The target is aspartate 1-decarboxylase from unclassified Gammaproteobacteria.

Target sequence: MFITVLKSKLHRVKVTSTNPDYDGSCGIDLNWMEELGIKEFEQVHIYNITNGNRFITYAFSEEKGKKEISLNGAAAHKAKAGDLVIICSYMICDKDDKFVQPKIIKINN

Starting binder: SNEELRAEALAMARAFHAAGESAESMIRMLRFHIAKLTRYINSPANSAATKKIYYRLRAFEIIMLEYFLGLLGEELTEEEREQLAEGAHH

The two are predicted to dock like this:
Amino acid sequence: MFITVLKSKLHRVKVTSTNPDYDGSCGIDLNWMEELGIKEFEQVHIYNITNGNRFITYAFSEEKGKKEISLNGAAAHKAKAGDLVIICSYMICDKDDKFVQPKIIKINN
Amino acid sequence: SNEELRAEALAMARAFHAAGESAESMIRMLRFHIAKLTRYINSPANSAATKKIYYRLRAFEIIMLEYFLGLLGEELTEEEREQLAEGAHH
Repeated sequence: MFITVLKSKLHRVKVTSTNPDYDGSCGIDLNWMEELGIKEFEQVHIYNITNGNRFITYAFSEEKGKKEISLNGAAAHKAKAGDLVIICSYMICDKDDKFVQPKIIKINN
Repeated sequence: SNEELRAEALAMARAFHAAGESAESMIRMLRFHIAKLTRYINSPANSAATKKIYYRLRAFEIIMLEYFLGLLGEELTEEEREQLAEGAHH
């Protein structure tokens, strides 16, 4: 039996920019991607704490150390700069596999 | 290695194509991010070690771009070919 479990979470991070004229992606500071084990093009689920919207997109790296979070394309209509979001990725595992602790960063915003 | 990078990039491109992503959408998304990576490579604020990461990522994405352009019967621009060749040295 396979189950879906939390792999990575960036909690309560501020959206720094939106770009509706480009194709859908979520840009994430490369430092955070490396710490969380989120790869380029990994599917991420985004939960907007500020307005309640939820959507799925792909992760791309933003410049290392700038603490940027960008929402591009259709995702830009689900949030605005200043909104607080949760960014999660998930993994599929066998229910009998060894538990792997999720990687979590909590931002104090 | 360059051979492993190419194999991984093509596998990723094929996975997106199999998942139903249009070539046109992927081309726009990849070109947008390649432009960002190019700015990061050219920034004097980034270390040589950090720039190596951006060179590798850009090369990966240009290989994916080539795949999707090929589905439309199109080719990399001269600039994109030069960028890919530049990445082979890093």

All structures and binding effects here are predicted rather than measured, and may be mistaken.

## Round 1: Leu37

With lysine in place of Leu37, is the binder predicted to bind better or worse? Better. On helix 2, leucine only grazes target Ser61, whereas lysine forms a salt bridge with target Glu40, the likely source of the gain. Binder His33 also trades its hydrogen bond to the backbone of target Ser61 for one to target Ser25. This variant becomes the parent sequence, on which the next change is made.

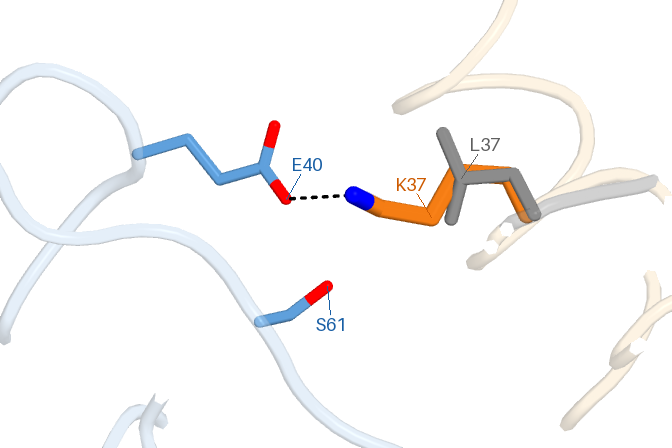
Lysine (orange) in place of Leu37 (gray), with target Glu40 and Ser61 in blue. The close-ups each come from a single predicted structure, whose polar contacts are dashed; the text follows the consensus of the predictions, so the two can differ.

## Round 2: Phe32

Does serine in place of Phe32 raise, lower or preserve predicted binding? It lowers it sharply. The helix 2 ring rests against target Tyr22 and Asn72, while serine, probably too small to reach them, makes no lasting contact. The parent sequence stands.

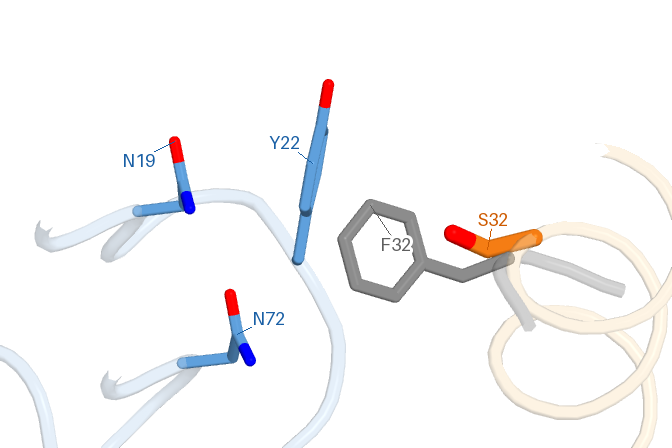
Serine in place of Phe32, with target Asn19, Tyr22 and Asn72.

## Round 3: Leu57

Is methionine in place of Leu57 expected to enhance or reduce affinity? It is expected to enhance it. Both side chains lie against target Glu40 from helix 3, but methionine also reaches target Ser61, so its longer, flexible chain seems to fit better. Met57 is carried forward.

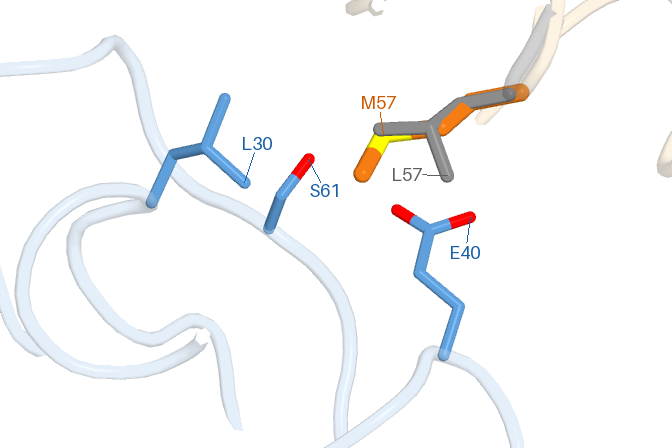
Methionine in place of Leu57, with target Leu30, Glu40 and Ser61.

## Round 4: Glu21

Does threonine in place of Glu21 reduce the binder's modelled hold? No, the hold is about the same. This loop position gives up its hydrogen bond to target Tyr58, suggesting that the bond alone contributes little. The change is not kept.

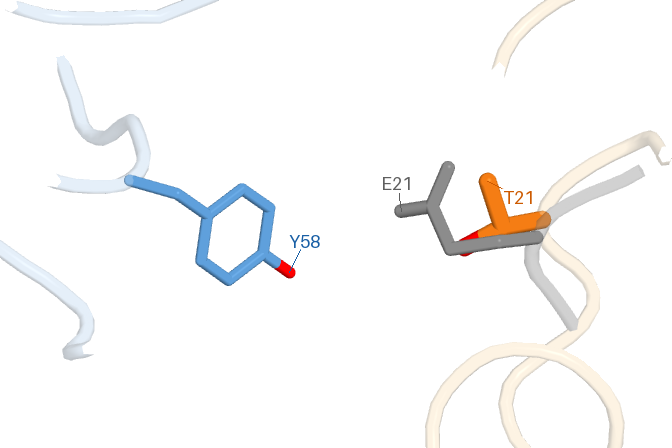
Threonine in place of Glu21, with target Tyr58.

## Round 5: Phe16

Could leucine in place of Phe16 cost the binder some predicted grip? Yes, the grip loosens. From helix 1, phenylalanine spans two target rings, Phe41 and Tyr58. The smaller leucine touches only Tyr58, which plausibly explains the loss. Phe16 stays.

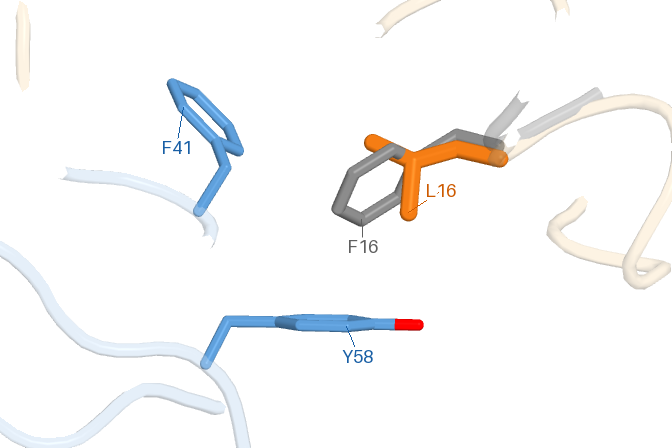
Leucine in place of Phe16, with target Phe41 and Tyr58.

## Round 6: Glu21

Which way, if any, does computed binding move with histidine in place of Glu21? Upward. Like glutamate, histidine hydrogen-bonds to target Tyr58, but it also lays its ring against that residue. Since threonine sheds the bond at no clear cost, the added packing is the likelier benefit. His21 joins the parent sequence.

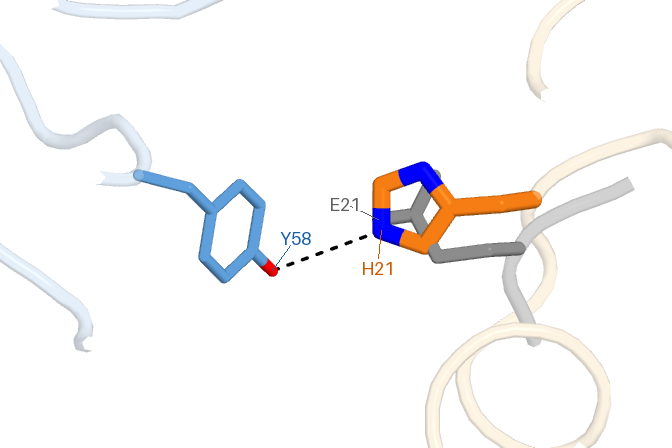
Histidine in place of Glu21, with target Tyr58.

## Round 7: Tyr40, Ile53 and Glu61

Is predicted binding better or worse with phenylalanine in place of Tyr40, threonine in place of Ile53 and histidine in place of Glu61? Better, and all three are carried forward.

On helix 2, Phe40 still leans on target Glu62 and Glu63, without tyrosine's hydrogen bonds. On helix 3, Thr53 largely gives up isoleucine's contact with target Leu30. Binder Glu61 sits near the like charge of target Glu40; His61 instead hydrogen-bonds to it and touches target Phe60 as well as Phe41. Binder Lys37 and Ser43 gain hydrogen bonds to target Ser61 and Glu63, respectively. Relief of charge repulsion may help, but no single change can take the credit.

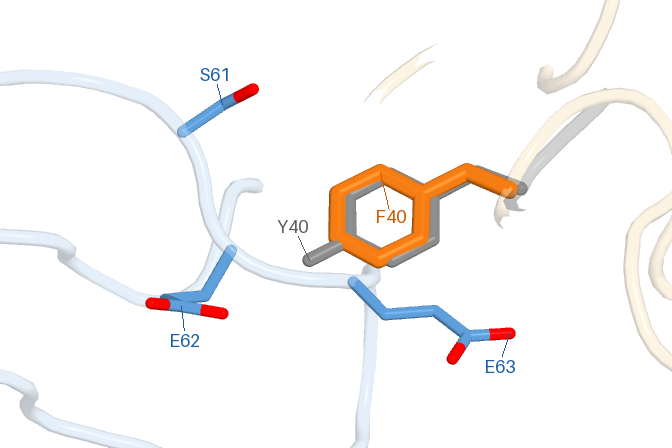
Phenylalanine in place of Tyr40, with target Ser61, Glu62 and Glu63.

## Round 8: His17

Does aspartate in place of His17 raise, lower or preserve modelled binding? It roughly preserves it, presumably because neither residue at this helix 1 position steadily touches the target. The parent sequence keeps His17.

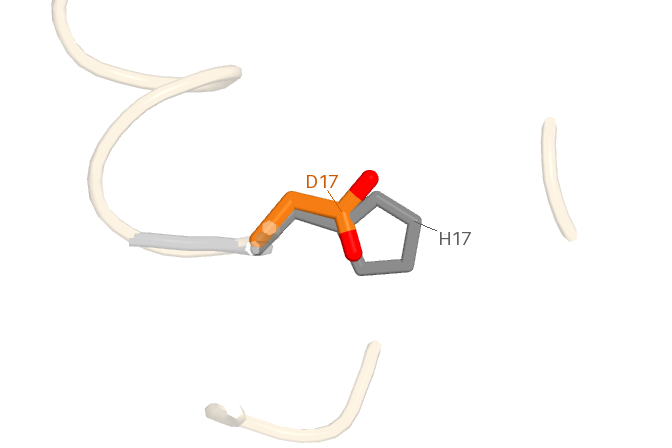
Aspartate in place of His17, with no target residue close enough to show.

## Round 9: His89

Is asparagine in place of His89 expected to enhance or reduce affinity? Neither. This helix 4 position lies away from the target before and after, and the change is set aside.

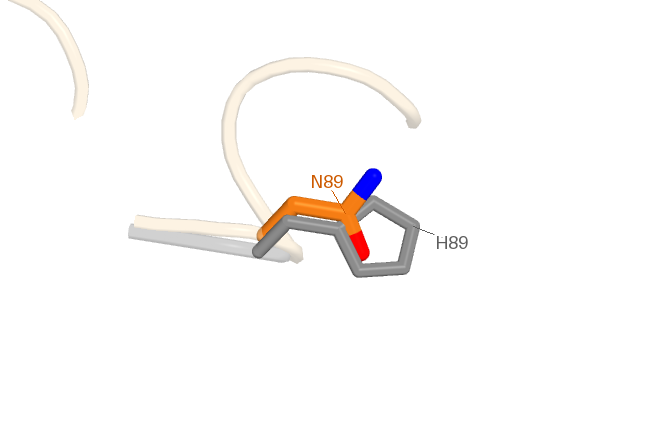
Asparagine in place of His89, with no target residue nearby.

## Round 10: Phe16, Phe32 and Met57

Do tryptophan in place of Phe16, leucine in place of Phe32 and leucine in place of Met57 reduce the predicted hold? Yes, greatly, and none is kept.

Trp16 retains contact with target Phe41 and Tyr58, though binder His21 loses its hydrogen bond to Tyr58. Leu32 touches target Tyr22 but misses Asn72, and Leu57 no longer reaches target Ser61. Undoing round 3 probably contributes, but each change's share is unknown.

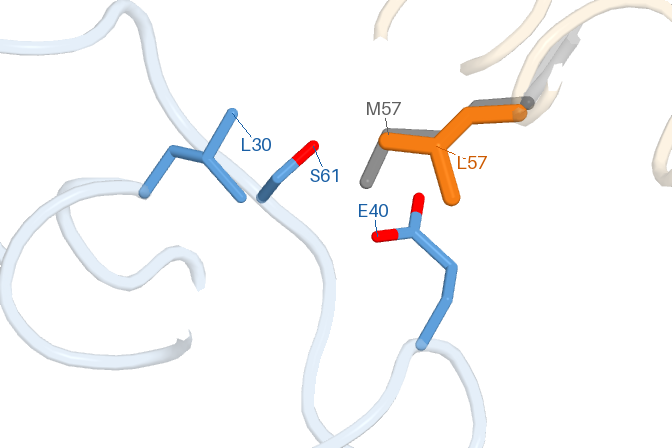
Leucine in place of Met57, with target Leu30, Glu40 and Ser61.

## Round 11: Arg28, Phe40 and Met64

Could asparagine in place of Arg28, leucine in place of Phe40 and lysine in place of Met64 cost some computed grip? Yes, a great deal, so the parent sequence stands.

On helix 2, Asn28 lacks arginine's salt bridge to target Asp23, and Leu40 keeps target Glu63 but loses Glu62. Lys64 still meets target Phe41 from helix 3, but brings a charge to that nonpolar ring. Binder Phe32, His33 and Ser43 also lose contacts. Any of these effects could matter.

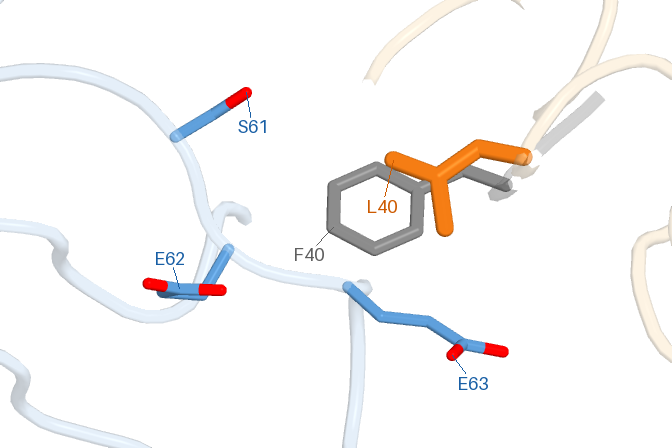
Leucine in place of Phe40, with target Ser61, Glu62 and Glu63.

## Round 12: Phe40

Which way, if any, does predicted binding move with glutamine in place of Phe40? Steeply downward. Glutamine touches target Glu63 but no longer Glu62, and binder Asn46 loses its hydrogen bond to Glu63. Although these glutamates are charged, a broad ring may cover their carbon stems better than a slim polar chain does. Phe40 stays.

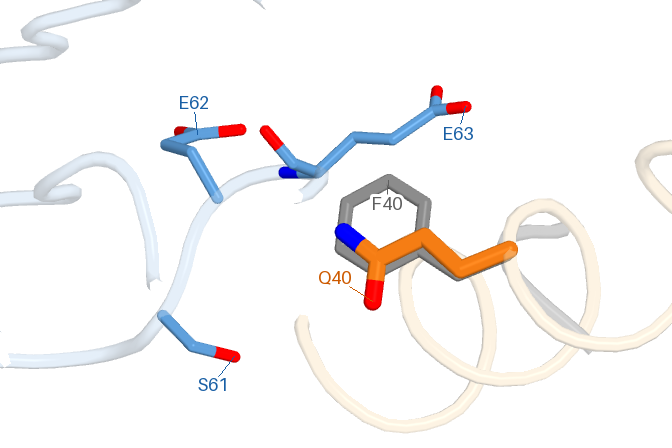
Glutamine in place of Phe40, with target Ser61, Glu62 and Glu63.

## Round 13: Phe16

With lysine in place of Phe16, is modelled binding better or worse? Far worse. Lysine keeps target Tyr58 but loses target Phe41, and binder Phe60 comes away from Phe41 too. New contacts elsewhere do not compensate, perhaps because the charge disrupts this aromatic cluster. The change is dropped.

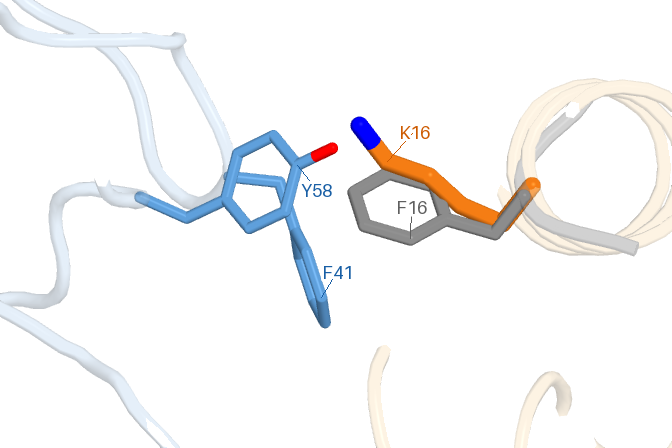
Lysine in place of Phe16, with target Phe41 and Tyr58.

## Round 14: Phe16

Does aspartate in place of Phe16 raise, lower or preserve computed binding? It lowers it severely. The short, charged side chain scarcely reaches target Phe41 or Tyr58. Taken with leucine and lysine, this suggests that losing the ring is costly and adding either charge is costlier. Phe16 remains.

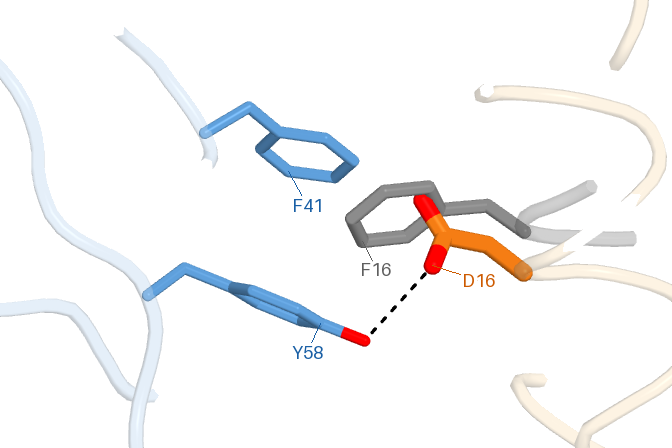
Aspartate in place of Phe16, with target Phe41 and Tyr58.

## Round 15: Met64

Is isoleucine in place of Met64 expected to enhance or reduce affinity? It is expected to reduce it. Both residues sit against target Phe41, and the variant even gains contacts elsewhere, so the contacts do not explain the drop. Met64 stays.

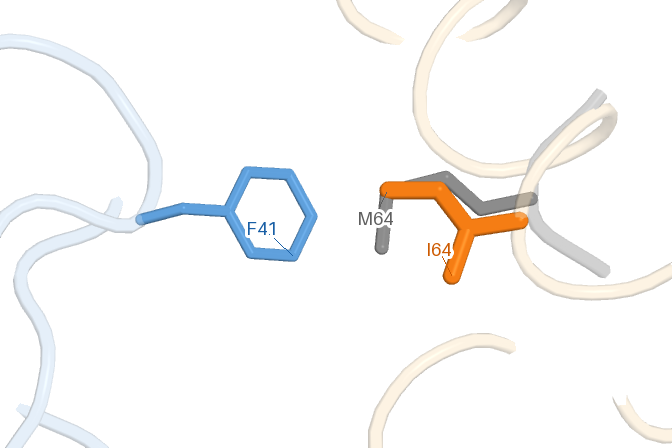
Isoleucine in place of Met64, with target Phe41.

## Round 16: Phe32, Phe40 and His61

Do tryptophan in place of Phe32, lysine in place of Phe40 and valine in place of His61 reduce the predicted hold? Yes, drastically. In the parent sequence these positions engage separate patches around target Tyr22, Glu62 and Glu40. The variant cannot be placed reliably on the target, so its contacts and each change's role are unknown. None is kept.

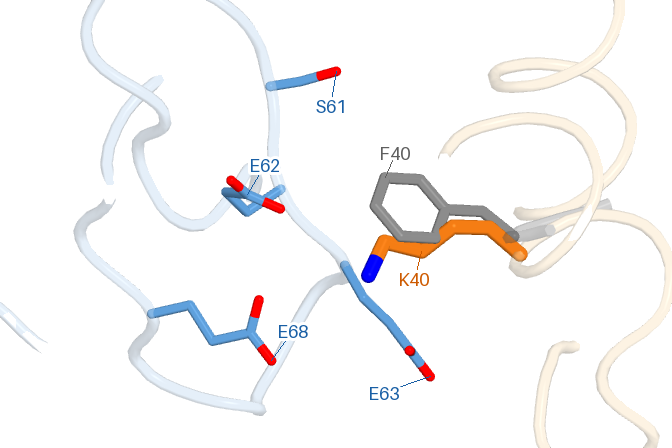
Lysine in place of Phe40, with target Ser61, Glu62, Glu63 and Glu68.

## What this target wants

The best design comes from round 7 and carries Lys37, Met57, His21, Phe40, Thr53 and His61. It is predicted to bind far better than the starting binder, through a confidently modelled interface.

Final binder: SNEELRAEALAMARAFHAAGHSAESMIRMLRFHIAKKTRFINSPANSAATKKTYYRMRAFHIIMLEYFLGLLGEELTEEEREQLAEGAHH

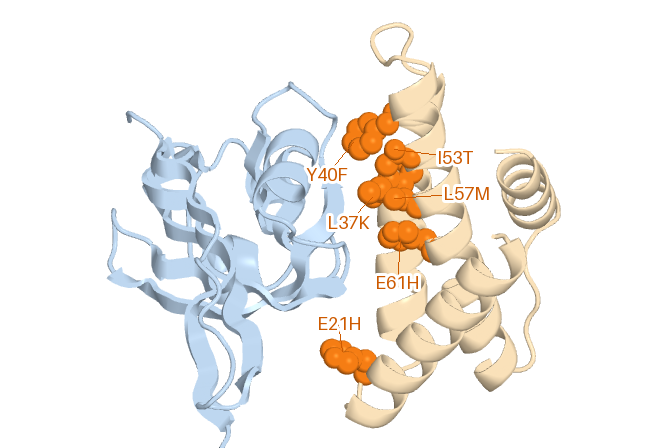
The final complex, with the target pale blue, the binder pale orange and the changed side chains as orange spheres.

The predictions favor a largely nonpolar cover for target Phe41, supplied by binder Met12, Phe16, Leu30, Phe60 and Met64. Phenylalanine at 16 also reaches target Tyr58, where histidine at 21 both packs and hydrogen-bonds. They likewise favor phenylalanine at 32, against target Tyr22 and Asn72, and an aromatic ring at 40, across target Glu62 and Glu63.

Near acidic target Glu40, they favor lysine at 37 for a salt bridge and methionine at 57 for reach. Binder His61 and Arg28 appear to suit target Glu40 and Asp23, respectively, though neither is tested alone.

The predictions argue against leucine or a charged residue at binder position 16, serine at 32, glutamine at 40 and isoleucine at 64. The changes tried away from the interface, at 17 and 89, make little predicted difference.